Target, the Nop domain of nucleolar protein 58 from Lodderomyces elongisporus: IAPNLTAMVGDLVGARFIAHAGSLTSLAKAPASTIQILGAEKALFRALKTKHDTPKYGIIYHASLVGQASGKNKGRIARTLAAKAALSVRYDCFDEERDDSDSFGLDNRGKVESRLSKLEG

Starting binder, a nanobody (VHH): QVQLVESGGGLVQAGGSLRLSCAASGFTDSDFLMAWFRRAPGKEREFVAAIILASGRIFYTDSVKGRFTISRDHAKNTVSLQMNSLRPEDTAVYYCATLDLITREMYWGQGTRVTVSA

Modelled complex:
Amino acid sequence: IAPNLTAMVGDLVGARFIAHAGSLTSLAKAPASTIQILGAEKALFRALKTKHDTPKYGIIYHASLVGQASGKNKGRIARTLAAKAALSVRYDCFDEERDDSDSFGLDNRGKVESRLSKLEG
Amino acid sequence: QVQLVESGGGLVQAGGSLRLSCAASGFTDSDFLMAWFRRAPGKEREFVAAIILASGRIFYTDSVKGRFTISRDHAKNTVSLQMNSLRPEDTAVYYCATLDLITREMYWGQGTRVTVSA
């Protein structure tokens, strides 16, 4: 399991990220922009085919922090969340001294929550 | 600045092959998708193939599956489209394009003409 990723996006969204990437290691190698649109690849292809707007989100849309954001701010929050989720999953995957703690993820979640509060306020 | 330069277009008989290349400059970030589009005479520009640079995931439009292969040379930051079993309906101006996955801005090359004769 990936406790810091889970702290950022929750169990269900985190599991969908890992399943869609194929492995925790594959997800940890993905840049933030890929995490932001992960799961939206078919919609991206369709948008390119039909010349419609490309998707702003994939699976990450279903994360609670994105859901809490107003429509105009969802994009900014999704980008910020994707960046912190990338850091958190890399920490889960590659930090040899970290155990099952989720404290790194919870700290980063707090930063996204602060950004959301500032954008909404 | 993002710049895209296509090459490799030309005249070929049906059943033949061509290889298009797109040299990209102005970015080294893996946050881009690179794609080929085409515009046939009298028709709108349509999607042909794409590759997401970070993941290597590849997409093709149905009419070219099995005949066209998109590939990437990381060292030269180029994307190629190998077009086999060409048909007259593949006649078009082929455009290289790139999409910044963060900003969603699209950048286009000037295009290269492919003519497939019967």

The site is largely helical. Target Leu44, Phe45 and Leu48 form a hydrophobic patch, covered by binder Leu33, Phe37, Phe47, Phe59 and Met106. Around it, binder Asp31 in CDR1 hydrogen-bonds to target Ser33, Arg57 in CDR2 forms a salt bridge with target Glu41, and Arg104 in CDR3 hydrogen-bonds to Thr54 in a target loop. Numbering is sequential along each chain and follows no antibody scheme.

All structures and effects described here are computed, and none is confirmed by experiment. Each mutant is built from and compared with the current lead, initially the starting nanobody.

## Mutant 1: I58T and R104M

Together, I58T and R104M are predicted to be unfavorable for binding. Binder Ile58 has no steady target contact, whereas Arg104 hydrogen-bonds to target Thr54 and lies against Lys56 despite their like charges. Methionine removes that repulsion but cannot supply arginine's hydrogen bonds. The mutant has no reliable pose, so the cause remains uncertain.

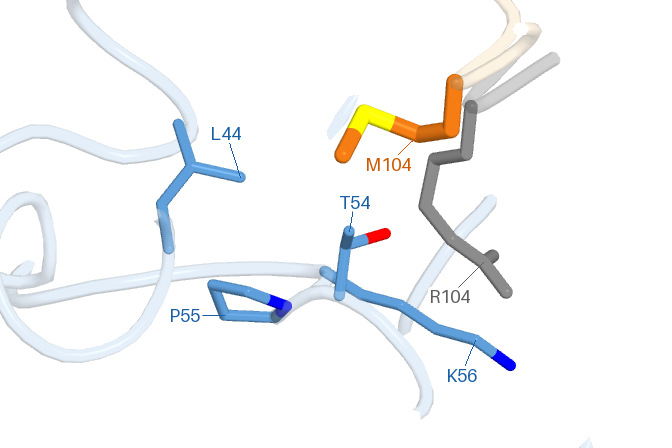
R104M beside target Leu44, Thr54, Pro55 and Lys56, with the old side chain gray, the new one orange and target residues blue. Each close-up shows one of several predicted models, with close polar atoms joined by dashes; the text goes by what most predictions agree on, which may be fewer bonds.

## Mutant 2: D31L and I52G

Modeling suggests that, with D31L and I52G, the binder loses affinity. Its placement is uncertain, but leucine cannot reproduce the hydrogen bond from binder Asp31 to target Ser33. Glycine removes a side chain that grazes target Glu41 and Leu44, and may also loosen CDR2.

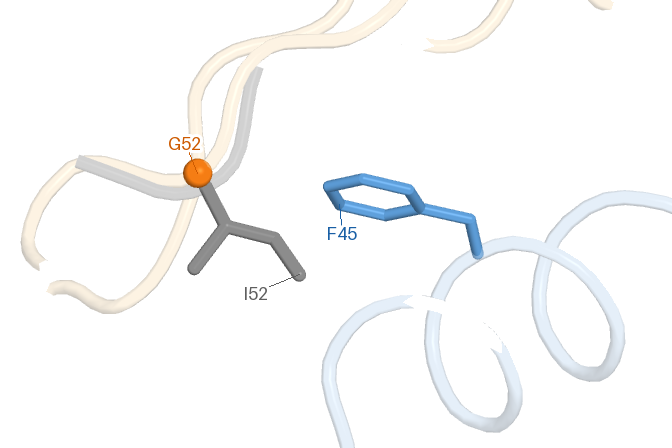
I52G near target Phe45, with the old binder laid onto the new pose.

## Mutant 3: I52M and A54Y

With I52M and A54Y, binding is expected to be tighter than in the current lead. Binder Met52 rests against target Glu41 and Leu44, which isoleucine only grazed. Binder Tyr54 trades alanine's contact with target Pro31 for Ala30, Thr34 and Leu38, and hydrogen-bonds to the target's Ser26 backbone. Longer reach at either CDR2 position could explain the gain. Both edits are carried forward.

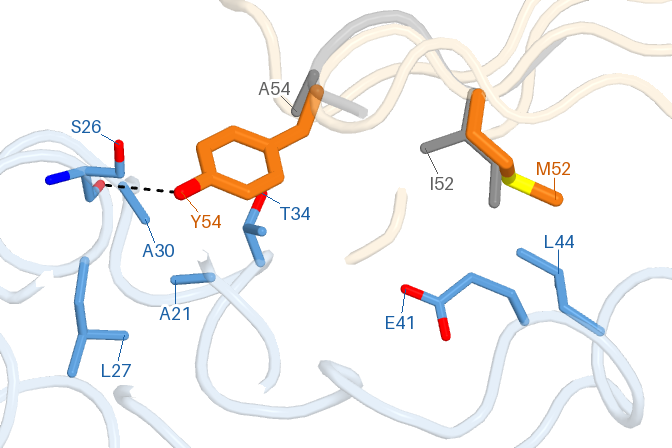
A54Y and I52M near target Ser26, Ala30, Thr34, Glu41 and Leu44, with the old binder superimposed.

## Mutant 4: M52I and R104M

For predicted binding, M52I with R104M is very harmful, and no dependable pose emerges. The edits replace both the methionine lying against target Glu41 and Leu44 and the arginine that now hydrogen-bonds to the backbone of target Pro55. Disturbing two separate attachment points may explain the large loss.

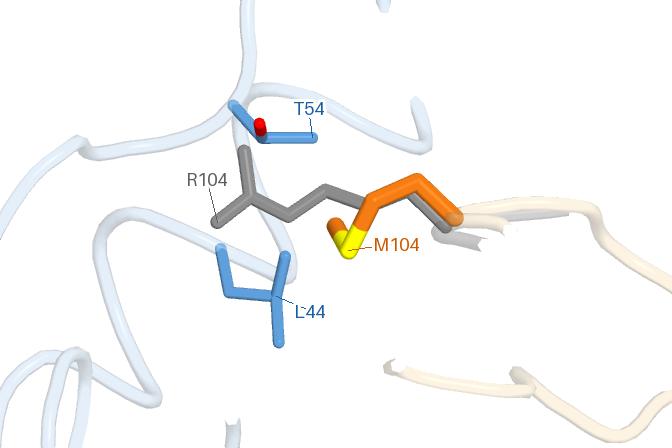
R104M near target Leu44 and Thr54, with the old binder superimposed.

## Mutant 5: S55L and R104M

The computed outcome for S55L with R104M is a loss. In CDR2, Leu55 reaches target Thr34, where serine had no steady contact. Binder Met104, however, only brushes target Ile37, Thr54 and Pro55. The pose shifts, and binder Glu44 loses a salt bridge to target Lys51. The missing arginine hydrogen bond may outweigh any added packing.

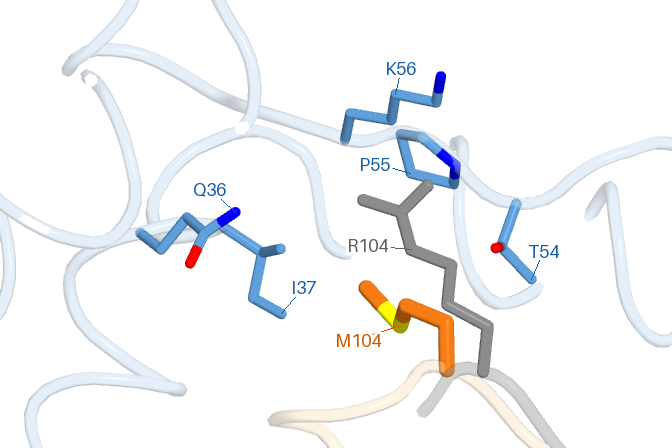
R104M among target Gln36, Ile37, Thr54, Pro55 and Lys56.

## Mutant 6: Y54S and L101M

Carrying Y54S and L101M, the binder forms a weaker predicted interaction than the current lead and cannot be placed reliably. Serine is probably too short to replace tyrosine against target Ala30, Thr34 and Leu38. The CDR3 edit may also disturb leucine's fit against target Ser33 and Ile37.

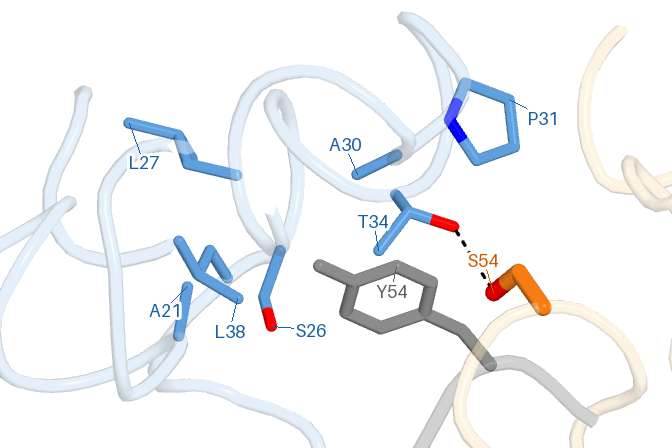
Y54S near target Ser26, Ala30, Thr34 and Leu38.

## Mutant 7: L33R and Y54L

The pair L33R and Y54L is unfavorable for modelled binding. In CDR1, Arg33 hydrogen-bonds to target Thr34 instead of covering Leu44. Binder Leu54 touches target Ser26 but lacks tyrosine's hydrogen bond and broader packing. The new polar contact apparently does not repay these losses.

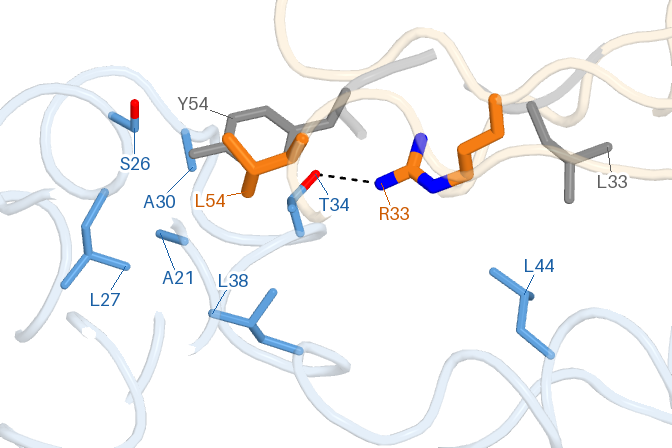
Y54L and L33R with target Ser26, Ala30, Thr34, Leu38 and Leu44.

## Mutant 8: M52L and L101Y

Modeling suggests that, with M52L and L101Y, the binder roughly retains its affinity. In a shifted pose, binder Leu52 meets target Phe45, and Tyr101 spans target Ser33, Gln36 and Arg79. Binder Arg104 loses its hydrogen bond to target Pro55. Gains and losses seem to cancel, and the current lead stays.

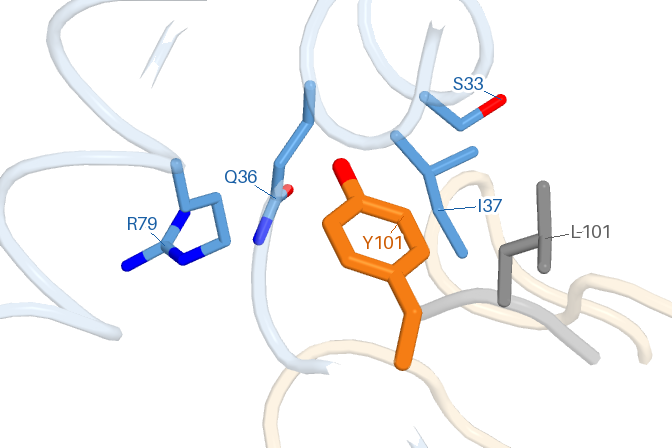
L101Y among target Ser33, Gln36, Ile37 and Arg79.

## Mutant 9: D31L and R104Y

With D31L and R104Y, binding is expected to be far looser. Binder Asp31 has no steady contact in the current lead, so suspicion falls on position 104, where a rigid ring may not reach the backbone of target Pro55 as flexible arginine does. Without a trustworthy pose, this remains an inference.

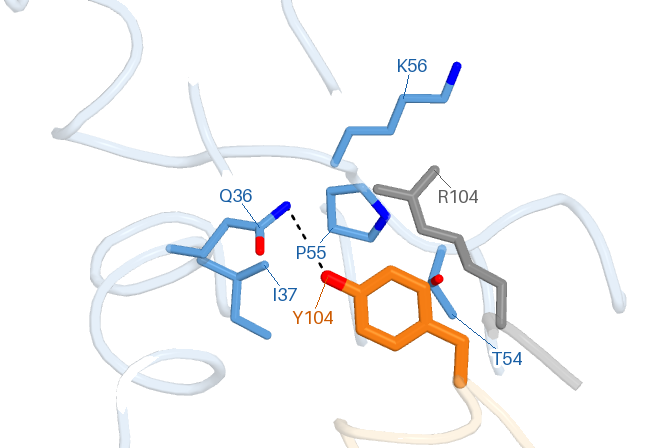
R104Y near target Ile37, Thr54, Pro55 and Lys56.

## Mutant 10: M52I and L101E

For predicted binding, M52I with L101E is strongly detrimental, and the binder's placement is unresolved. Glutamate puts a charge where leucine lay against target Ser33 and Ile37, and burying an unpaired charge is costly. M52I also accompanies the large loss in mutant 4, so it may share responsibility.

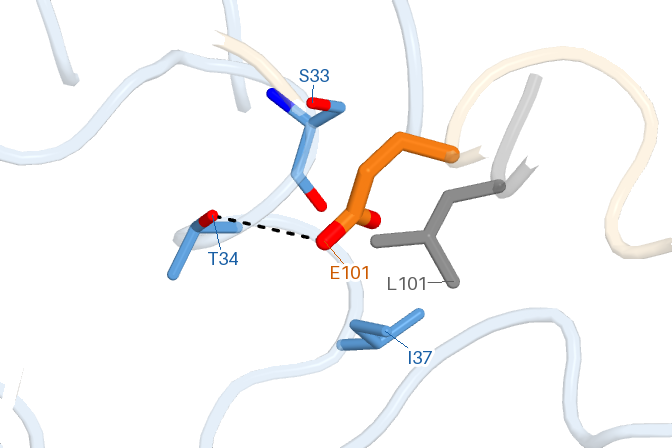
L101E beside target Ser33, Thr34 and Ile37.

## Mutant 11: M52H and F59L

Against the current lead, the computed result for M52H with F59L is a loss. Histidine brings a polar ring to a position facing target Glu41 and Leu44, while leucine removes an aromatic partner of target Phe45. Either could spoil CDR2 packing, but no reliable pose shows how.

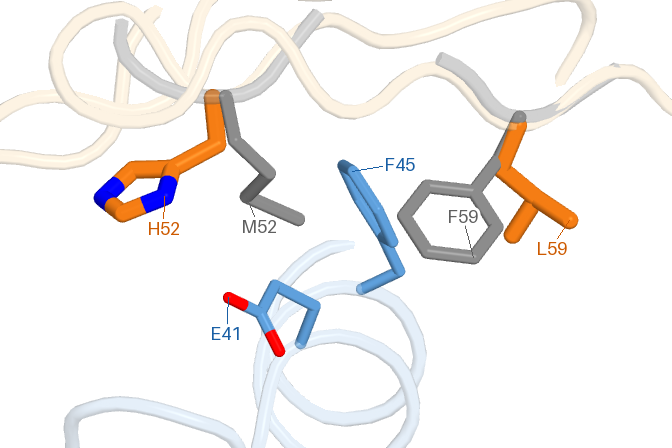
F59L and M52H near target Glu41 and Phe45, with the old binder superimposed.

## Mutant 12: Y54I and I102K

Carrying Y54I and I102K, the binder makes a weaker modelled interaction. Binder Ile54 still meets target Ala30 and Thr34, but loses Leu38 and the hydrogen bond to Ser26. In CDR3, Lys102 finds no steady partner. Since Ile102 only skimmed target Ser33 and Arg79, removing tyrosine seems the likelier cause.

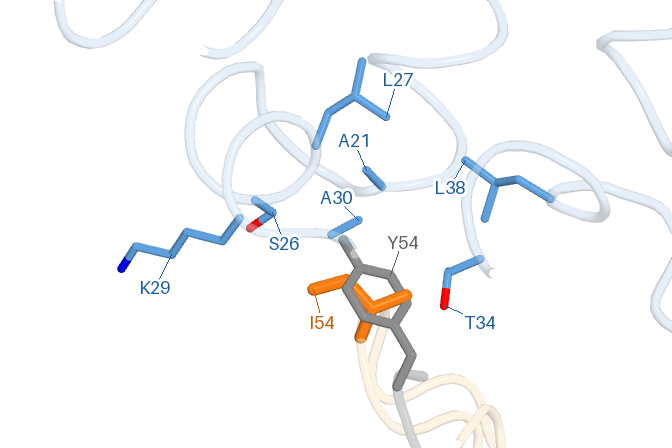
Y54I near target Ser26, Ala30, Thr34 and Leu38.

## Mutant 13: D31I and Y54S

Combined, D31I and Y54S are predicted to be unfavorable. Binder position 31 has no steady contact before or after, and Ser54 only grazes target Ala21, Thr34, Leu38 and Glu41. A small polar side chain probably leaves exposed the surface that tyrosine covered.

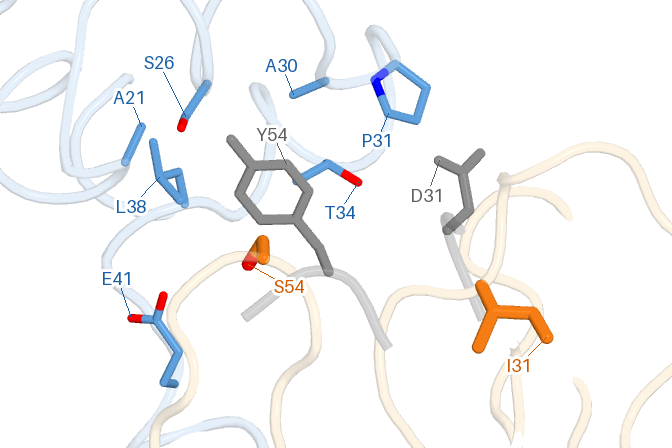
Y54S and D31I with target Ala21, Ser26, Thr34, Leu38 and Glu41.

## Mutant 14: Y54A and S55L

Modeling suggests that, with Y54A and S55L, the binder gains affinity. The pose shifts: binder Ala54 returns to target Pro31, while Leu55 covers target Ala21, Ser26, Ala30 and Thr34, much of tyrosine's former territory. Binder Arg57 adds a hydrogen bond to the backbone of target His20.

This surface apparently accepts a large side chain from either position. In mutant 5, leucine reaches only target Thr34, perhaps because tyrosine occupies the space. Both edits join Met52 in the current lead.

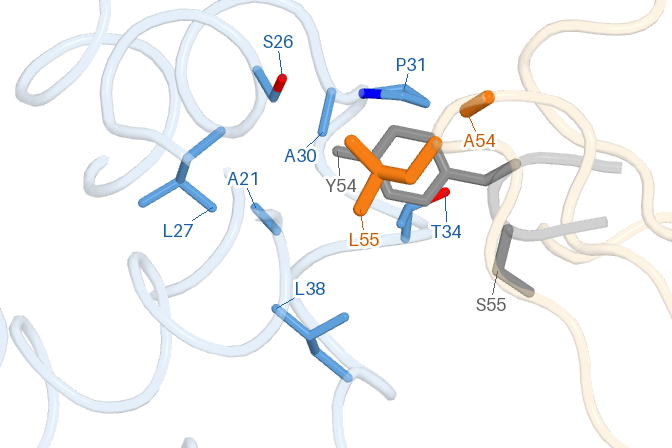
Y54A and S55L against target Ala21, Ser26, Ala30, Pro31 and Thr34.

## Mutant 15: I102V and R104M

With I102V and R104M, binding is expected to be looser than in the current lead. Binder Val102, like isoleucine, is marginal to the interface. Binder Met104 lies against target Leu44 and Thr54 but forfeits hydrogen bonds to Thr54 and the Pro55 backbone. Packing alone seems a poor substitute on this target loop.

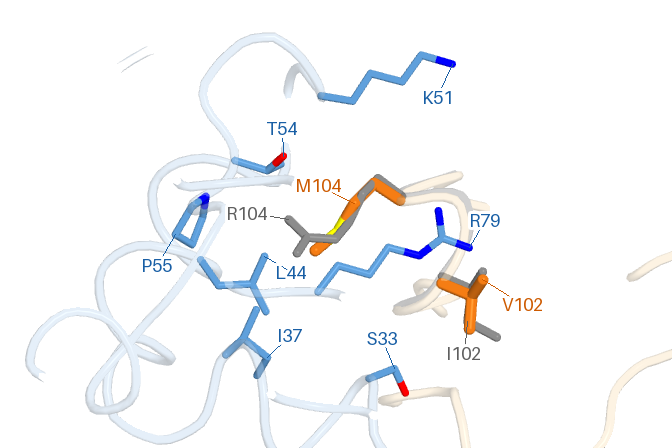
R104M and I102V with target Ser33, Leu44, Thr54, Pro55 and Arg79.

## Mutant 16: F59R and L99M

For predicted binding, F59R with L99M is essentially inconsequential. Binder Arg59 keeps contact with target Lys42 and Phe45, although it brings a like charge near the lysine. In CDR3, Met99 retains target Leu48 and exchanges Leu44 for Thr54. Both long side chains seem to preserve enough packing, but neither edit is kept.

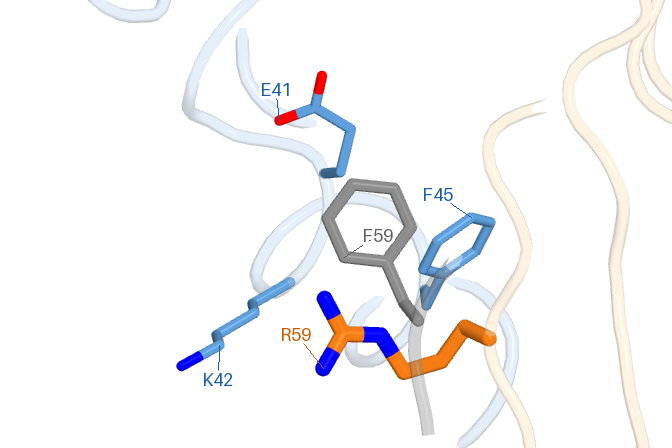
F59R beside target Glu41, Lys42 and Phe45.

## Mutant 17: F59E and R104V

The computed outcome for F59E with R104V is a loss. Binder Glu59 stays against target Phe45 and gains a salt bridge to Lys49, but Val104 touches target Thr54 without arginine's hydrogen bonds. As the pose shifts, binder Leu55 leaves target Ala21 and Ser26. The new charge pair appears insufficient to compensate.

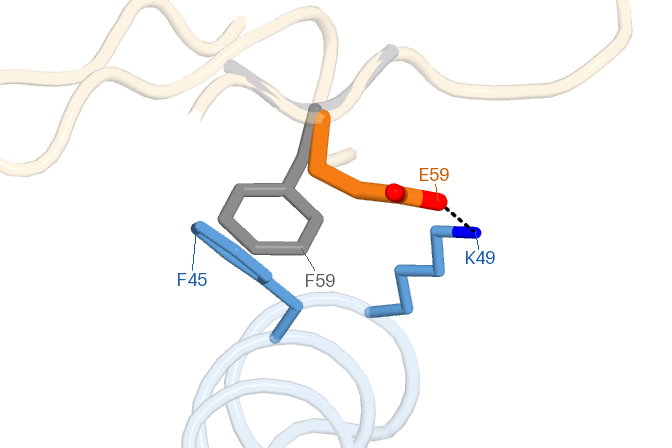
F59E near target Phe45 and Lys49, with the old binder superimposed.

## Mutant 18: F32K and M52L

Carrying F32K and M52L, the binder forms a far stronger predicted interaction than the current lead. Position 32 in CDR1 has no steady target contact before or after. Binder Leu52 only skims target Thr34, Leu38 and Glu41, whereas methionine rested on Glu41. These local contacts do not explain the gain.

Elsewhere, binder Asp31 gains contact with target Pro31 and a hydrogen bond to Thr34, and binder Phe37 meets target Leu48, suggesting an indirect improvement in fit. Both edits are kept.

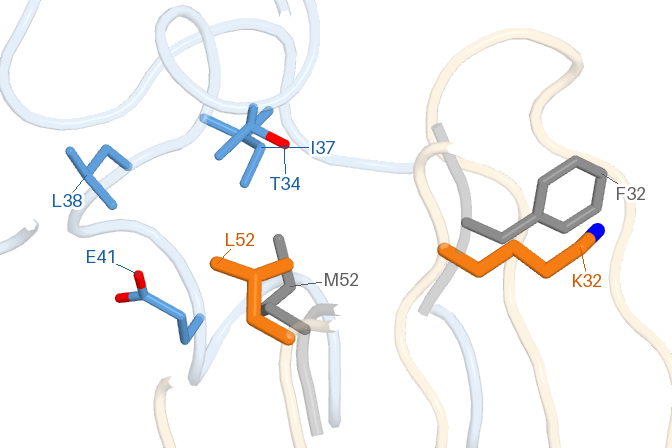
M52L and F32K with target Thr34, Ile37, Leu38 and Glu41.

## The final design and what the target favors

Mutant 18 is the best design overall, with far better predicted binding than the start. Its net edits are F32K, I52L and S55L.

Final sequence: QVQLVESGGGLVQAGGSLRLSCAASGFTDSDKLMAWFRRAPGKEREFVAAILLALGRIFYTDSVKGRFTISRDHAKNTVSLQMNSLRPEDTAVYYCATLDLITREMYWGQGTRVTVSA

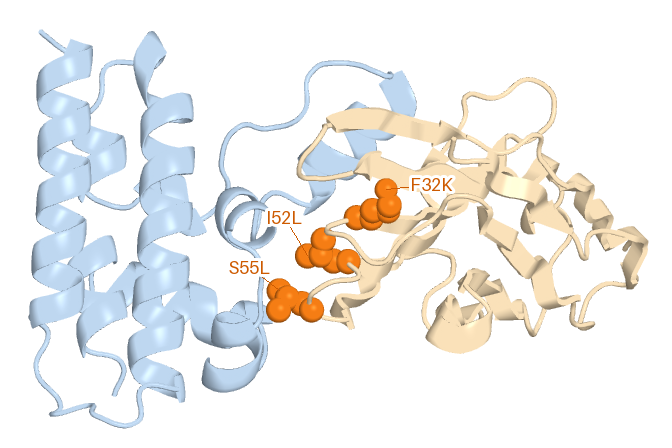
The final complex, with the target pale blue, the binder pale orange and side chains that differ from the start as orange spheres.

The predictions favor a broad hydrophobic face over target Leu44, Phe45 and Leu48. In the confidently modelled final interface, binder Leu33, Phe59, Leu99, Leu101 and Met106 provide it, alongside framework Phe37, Phe47 and Trp108. The surface around target Ala30 and Thr34 favors a large, mostly nonpolar CDR2 side chain, best supplied here by Leu55 beside a small Ala54.

Polar contacts secure the edges. Binder Asp31 hydrogen-bonds to target Ser33 and Thr34, binder Arg57 engages target His20 and Glu41, and binder Arg104 holds target Thr54 and the Pro55 backbone. Every mutant replacing Arg104 fares worse. Binder Lys32 and Leu52 are favored as a pair. Because all edits come in pairs, each individual contribution remains an inference.

The predictions argue against replacing binder Arg104, removing bulk at position 54 without supplying it at 55, and putting charges in place of Leu33 or Leu101. At binder position 52, they favor leucine or methionine over isoleucine, glycine or histidine.